Researcher: The target is an HTH LytTR-type domain-containing protein from Lactobacillales, possibly just one domain of it.

Target sequence: MKVTLKYDKRLARDEIGLTAREKNMAVNRIADFAIKEVFRLVAQKDGEQVLVELADVQQIYATNKKVYCFANKQEYLLKERLYQLLERLPNSFVQISRSEIIQLRYVERFIFTRNGIIEIIFKDGQKTSVSRRYFQKIKGALYHA

Starting minibinder: EEFEIAKEEEISEDKKFFIVRVPYDGGEKRFTLEIIMEVMDILDENPQYDKATLDIERDEDGNLEARVRFEPAEEEE

Computed backbone of the complex, before any changes:
Amino acid sequence: MKVTLKYDKRLARDEIGLTAREKNMAVNRIADFAIKEVFRLVAQKDGEQVLVELADVQQIYATNKKVYCFANKQEYLLKERLYQLLERLPNSFVQISRSEIIQLRYVERFIFTRNGIIEIIFKDGQKTSVSRRYFQKIKGALYHA
Amino acid sequence: EEFEIAKEEEISEDKKFFIVRVPYDGGEKRFTLEIIMEVMDILDENPQYDKATLDIERDEDGNLEARVRFEPAEEEE
């Protein structure tokens, strides 16, 4: 397999594009490695700086003027504000309130009720919710992003 | 890359569900949002349904599979 490196200023600052003729095992391995290297969060745990792989993040949330992520069954403190993260998070992340972002790969079930609430159940059994009204409000932005 | 939708529909007298499949390529957000919006539209247009459940799974190849089930109102109908 031959590799050629091409730089394109139309890509976002933290974005890498991979182009291949077709899917195969080697291409998939390269893509997986690139995802792991490019998508990391700088976080803190017990006062020490750590790197959290974005693929491991289930939720990101703001509380008490701080921003956290939940990953690998643990909570980590983040340095970025929620709106800064939204500008660079991949398409697997969805904001569900002013203070919470979830990663879709960890969602098992959505439950829609007449009360206007969509209940979200994660694969580990944890729950959160979003109003139908809030979801309708953000859908236009998501289609244009 | 656009996702491919393959839809299988099974209808009972008072329930609807379908299966939608999308190849894994980073389109998960758009696919999920489109199904959510369709589910909400169906609920708005069909007052006989009180609840809908959307289950999301991945097959062995990493493709997304969604199952949607609509349930009637039990106490008012």

Where is the site?

Modeller: These structures and binding effects all come from computation, not experiment. The binder's helix 1 lies across the target's hydrophobic V94, L104, F110, F112 and F135, while its strand 3 pairs with the target strand running from E108 to F112. The binder has 77 residues, so higher numbers belong to the target, and lower ones to the binder unless I say otherwise.

Researcher: What does E28N/L54M do?

Modeller: Loop residue E28 touches L104, and L54 in strand 3 rests against F110 and F112. Predicted affinity increases, making this variant the baseline. N28 only grazes the target, while M54 keeps the packing and backbone hydrogen bond with F110. Flexible methionine may suit this aromatic surface, but neither substitution is tested alone.

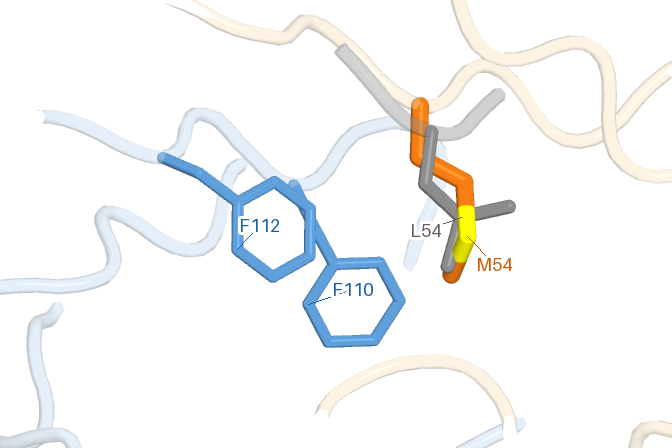
L54M beside F110 and F112, with the old side chain gray, the new one orange and target residues blue. Here and below, any dashes link polar atoms that lie close in one sampled model; only those that persist from model to model count as bonds in the text.

Researcher: And M37F/R58Y on top of that?

Modeller: M37 in helix 1 contacts F135 and Q136; R58 in strand 3 has no lasting partner. The pair is predicted to be advantageous and joins the baseline. F37 meets F135 and K139, and Y58 lies against R105. Aromatic packing may help, as may removing a positive charge near R105.

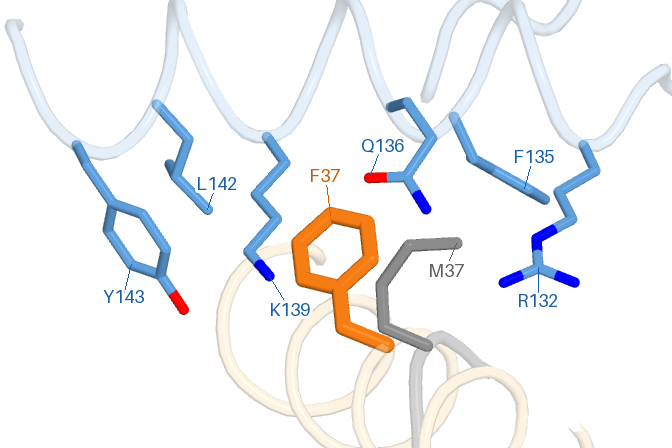
M37F among target residues including F135, Q136 and K139.

Researcher: How about Y24L/K29V?

Modeller: Loop residue Y24 makes no stable contact. K29 in helix 1 touches N91 and V94, with a backbone hydrogen bond to N91. The predicted effect is negative. V29 contacts N91, S92 and L104 but loses V94 and that bond, perhaps because valine is short and poorly suited to helices.

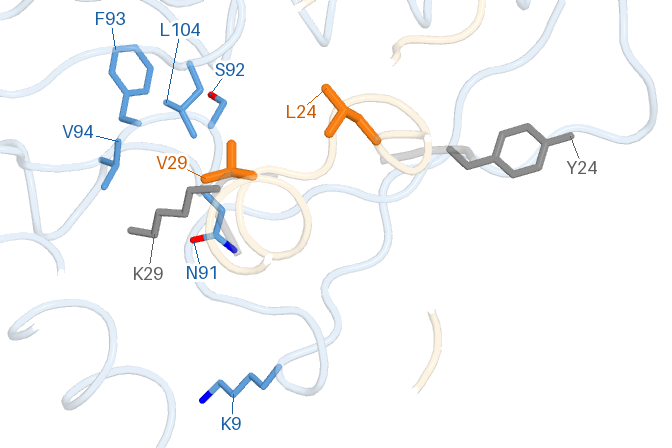
K29V and Y24L, with target N91, S92, V94 and L104.

Researcher: What happens with K29R/I56L?

Modeller: K29 has those same partners; I56 in strand 3 touches V107 and F110 and bonds to E108's backbone. The variant is predicted to be tolerated, without gain, so the baseline stays. Both replacements preserve these contacts, as conservative substitutions often do, and R29 adds a hydrogen bond to F93's backbone.

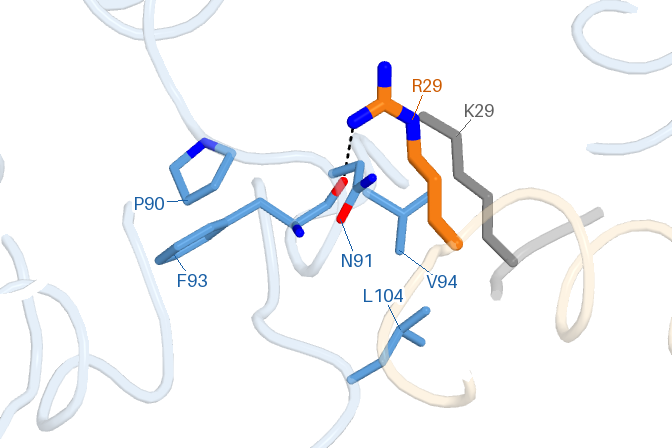
K29R near target N91, F93 and V94.

Researcher: And F37L/D55E?

Modeller: F37 sits against F135 and K139, while D55 in strand 3 forms a salt bridge with R109. Predicted affinity decreases. L37 keeps both partners and adds Q136, but E55 loses the bridge despite its unchanged charge. Either the missing ring or the longer acid could be responsible.

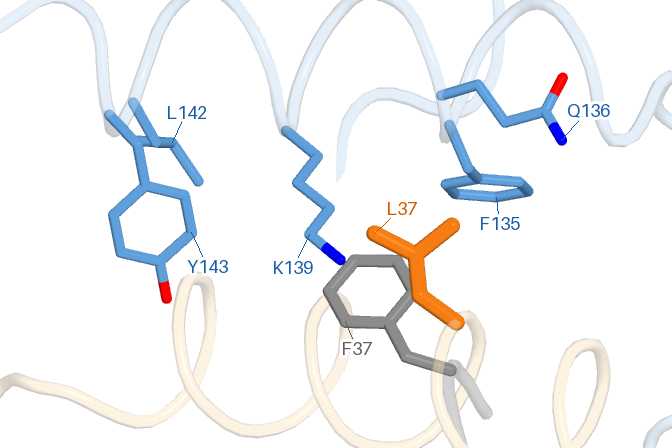
F37L facing target F135, Q136 and K139.

Researcher: What about L33I/D55A?

Modeller: L33 in helix 1 contacts V94 and F135, and D55 pairs with R109. This is predicted to diminish binding. I33 touches L142 instead, and alanine cannot form the salt bridge. Both variants that break this bridge fare worse, suggesting it matters, though neither isolates it.

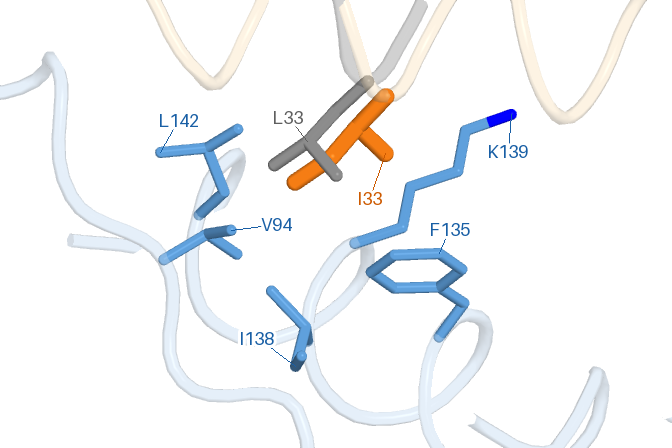
L33I with target V94, F135 and L142.

Researcher: What does D50Y/D61N change?

Modeller: D50 in strand 3 only skims F112, T113 and R114; loop residue D61 has no persistent partner. The variant is predicted to be damaging. Neither replacement gains a contact, and Y58 leaves R105. The local contacts offer no clear explanation.

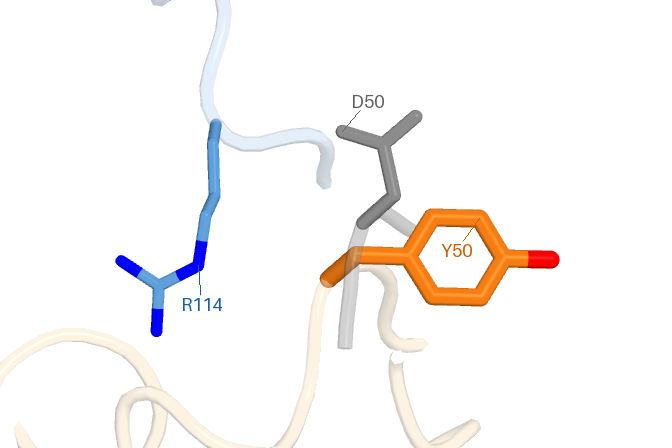
D50Y near target R114, with the old binder overlaid on the new pose.

Researcher: And R30W/L43V, both in helix 1?

Modeller: R30 brushes Y143, while L43 touches F112 and hydrogen-bonds to R114 through its backbone. The predicted effect is neutral, and the baseline stands. W30 reaches L142; V43 keeps the bond but loses F112. The gain and loss may cancel.

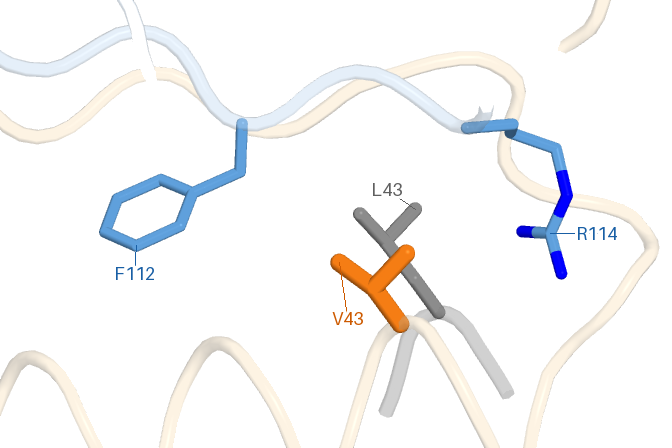
L43V beside target F112 and R114.

Researcher: How does K29M/Y58E fare?

Modeller: K29 engages N91 and V94, and Y58 leans on R105. Predicted affinity decreases. M29 retains V94 and the backbone bond, but E58 finds no stable partner, and I56 loses V107 and F110. Tyrosine may steady this end of the strand in a way that a charge complementary to R105 does not.

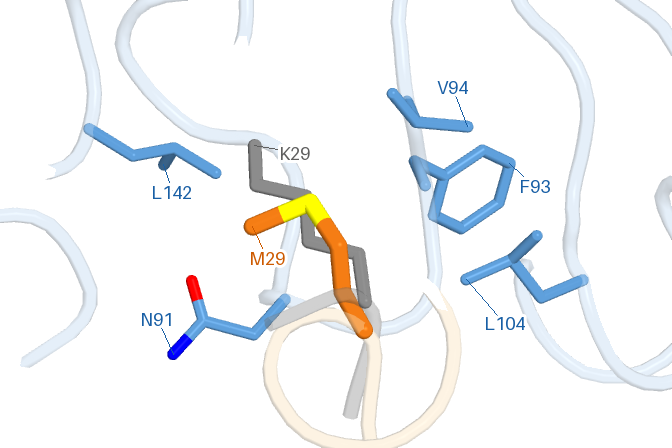
K29M near target N91 and V94.

Researcher: What of K29R/D50I?

Modeller: K29 contacts N91 and V94, while D50 is peripheral. The predicted effect is negative, although R29 adds hydrogen bonds to the P90 and F93 backbones and I50 meets R114. Since K29R is tolerated alongside I56L, suspicion falls on D50I, which removes a negative charge near R114.

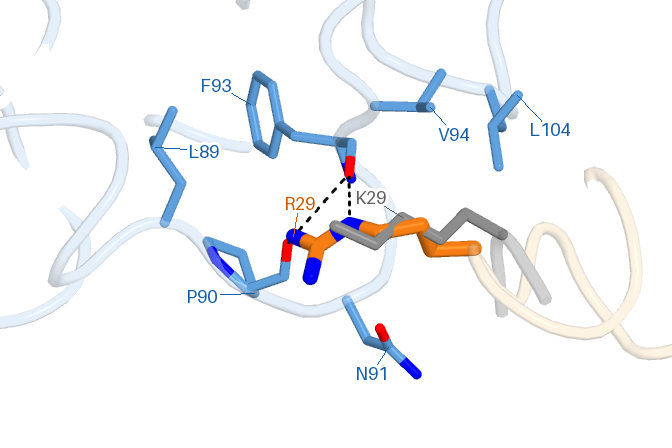
K29R with target P90, N91, F93 and V94.

Researcher: And G27S/F37L?

Modeller: Loop residue G27 lightly touches N91, S92 and L104; F37 contacts F135 and K139. The pair is predicted to diminish binding. S27 only grazes N91, and L37 again adds Q136. Leucine may fill this space less well than phenylalanine, though losing glycine's flexibility could also matter.

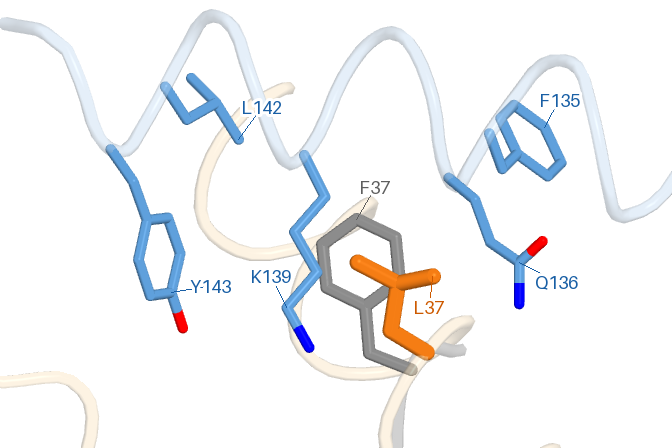
F37L beside target F135, Q136 and K139.

Researcher: What about F37L/D44N?

Modeller: Besides F37's packing, this alters D44 in helix 1, which forms a salt bridge with R132. It is predicted to be damaging. L37 behaves as before, and neutral N44 loses the bridge. Every F37L variant fares worse, which points toward the ring, although each carries another substitution.

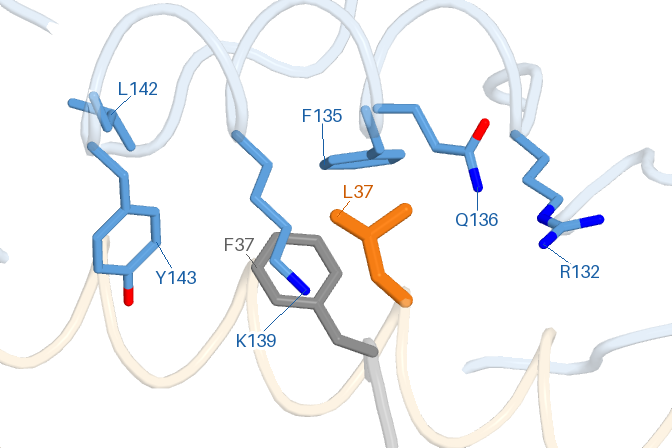
F37L with target R132, F135, Q136 and K139.

Researcher: What comes of M54Y/D61E?

Modeller: In the baseline, M54 nestles against F110 and F112, while D61 has no steady partner. Predicted affinity decreases sharply. Y54 keeps its packing and backbone bond with F110 but loses F112, and Y58 leaves R105. A rigid, polar-tipped ring probably fits poorly where leucine and methionine are accommodated. E61 remains unengaged.

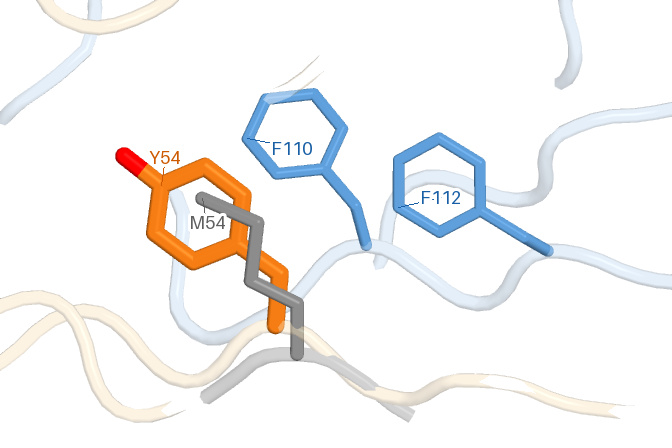
M54Y against target F110 and F112.

Researcher: And T32L/G62Y?

Modeller: T32 in helix 1 touches L104 and F110; G62 in strand 4 has no regular contact. The predicted effect is negative. L32 keeps both partners and Y62 reaches the target's D32, but L33 loses V94 and I36 loses F110. Extra bulk at either position may shift the helix.

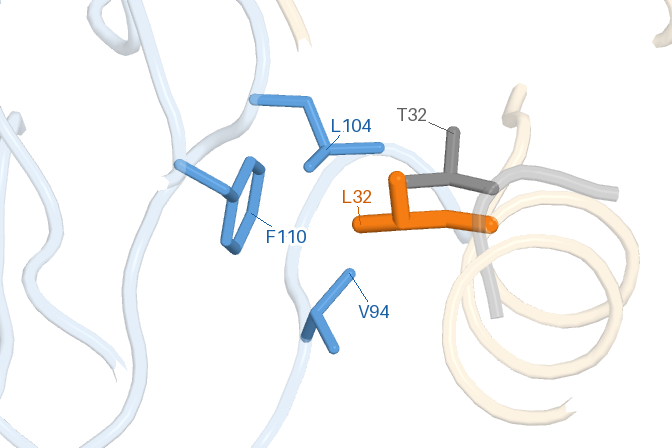
T32L near target V94, L104 and F110, with the old binder overlaid on the new pose.

Researcher: How about M40E/Y58V?

Modeller: M40 in helix 1 lies against F112 and R132, and Y58 against R105. This is predicted to diminish binding. E40 keeps its neighbours and adds a salt bridge with R132, but V58 disengages and I56 loses its packing, as in the Y58E variant. That loss, or placing a charge beside F112, may outweigh the bridge.

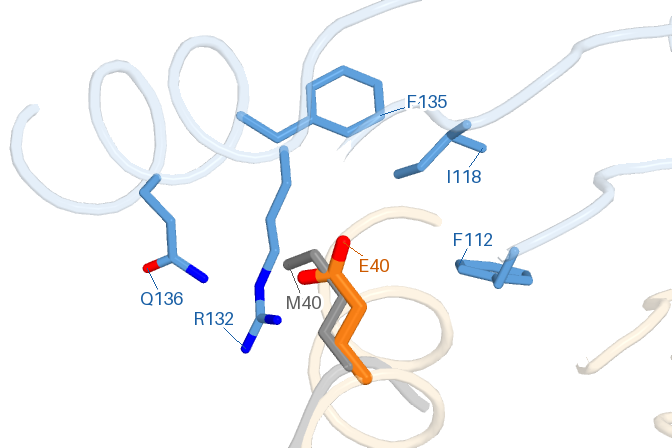
M40E among target F112, R132 and F135.

Researcher: What does V39M/M40I do?

Modeller: Both helix residues touch F112, and M40 also meets R132. The variant is predicted to be tolerated, with little change, and is not carried forward. M39 scarcely reaches F112, while I40 keeps both partners, suggesting that position 40 accepts another hydrophobic shape.

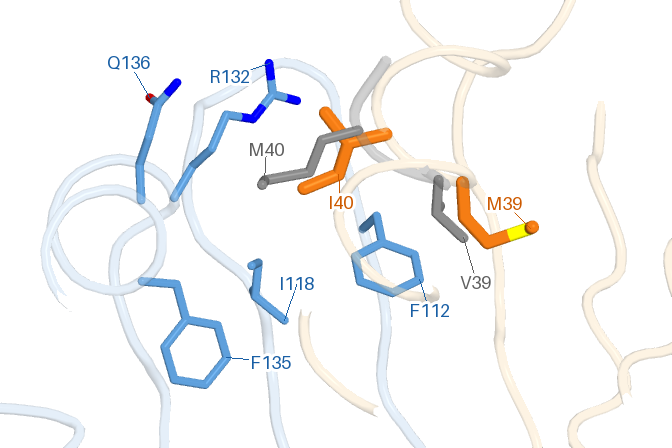
M40I and V39M near target F112 and R132.

Researcher: And K29F/Y49D?

Modeller: K29 rests on N91 and V94, and loop residue Y49 hydrogen-bonds to R114 through its backbone. Predicted affinity decreases. Yet F29 keeps those contacts and adds S92 and L104, and D49 keeps the bond, so the contacts leave this result unexplained.

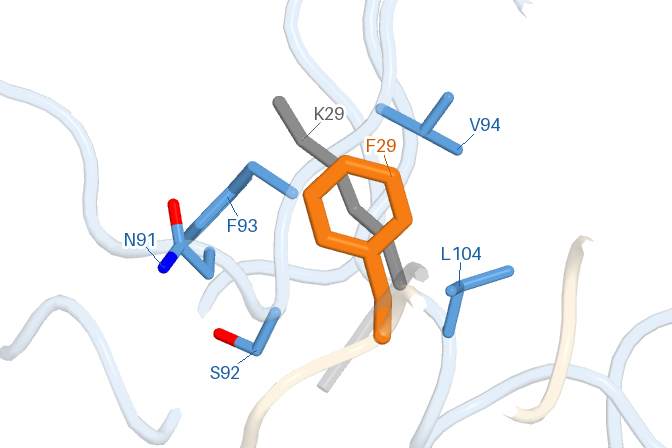
K29F with target N91, S92, V94 and L104.

Researcher: What happens with T53W/G62Q?

Modeller: T53 in strand 3 touches R109, while G62 lacks a stable partner. The pair is predicted to be damaging. W53 adds I111 and Q62 gains nothing, while I56 and Y58 lose their packing. Tryptophan may displace the strand, or position 62 may need glycine's backbone freedom.

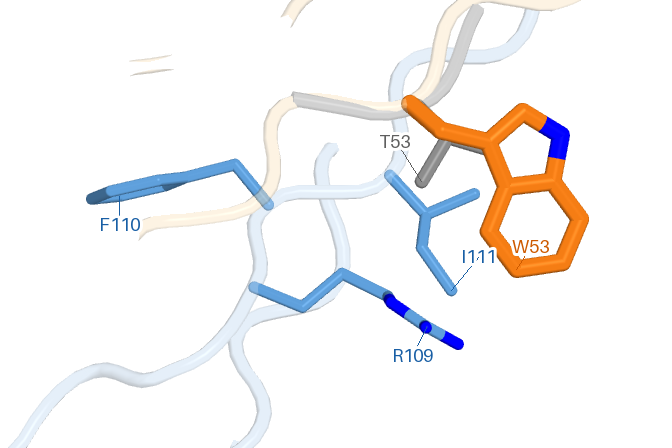
T53W beside target R109, F110 and I111.

Researcher: And P47Y/G62W?

Modeller: Loop residue P47 just brushes R114, and G62 again has no partner. The predicted effect is negative. Neither new ring engages the target, and K29 loses N91 and V94. Replacing proline and glycine may disturb the fold; every variant replacing G62 fares worse, though none isolates it.

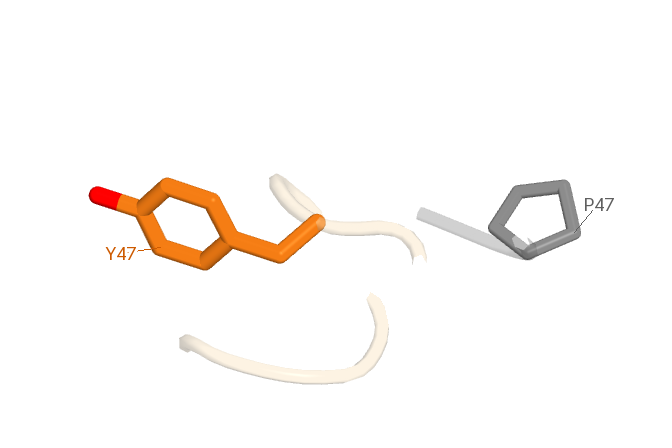
P47Y, with the old binder overlaid on the new pose and no target residue close enough to draw.

Researcher: Which design comes out best overall?

Modeller: The one carrying E28N/M37F/L54M/R58Y, whose predicted binding is far better than that of the starting design, with a confidently modelled interface.

Final sequence: EEFEIAKEEEISEDKKFFIVRVPYDGGNKRFTLEIIFEVMDILDENPQYDKATMDIEYDEDGNLEARVRFEPAEEEE

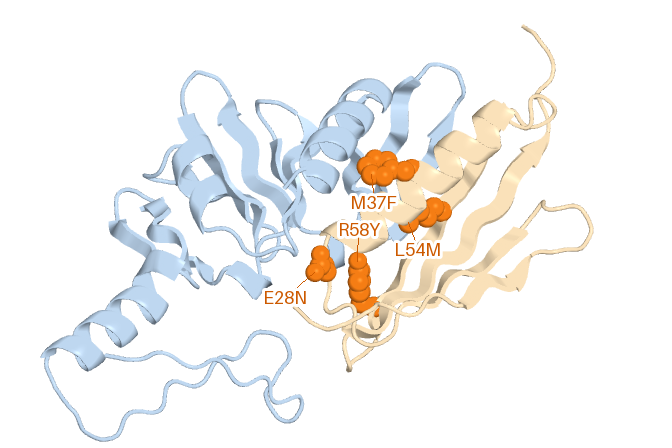
The final complex, with the target pale blue, the binder pale orange and side chains that differ from the start as orange spheres.

Researcher: So what does this target want from a binder?

Modeller: The predictions favor a hydrophobic helix face beside a paired strand. On the helix, T32, L33, I36, V39, M40 and L43 cover the target's nonpolar patch, with an aromatic ring at 37 against F135 and K139. Lysine or arginine suits position 29, beside N91 and V94.

On the strand, the backbones of A52, M54 and I56 bond to F112, F110 and E108. The favored side chains are flexible and hydrophobic at 54, aliphatic at 56, and tyrosine at 58 against R105. Around the edges, aspartates at 44 and 55 pair with R132 and R109.

Because the substitutions come in pairs, these individual preferences remain inferences. The predictions argue most strongly against tyrosine at 54, and also against breaking those salt bridges, shrinking the rings at 37 and 58, or replacing D50 and G62. Extra contacts alone do not reliably raise predicted affinity.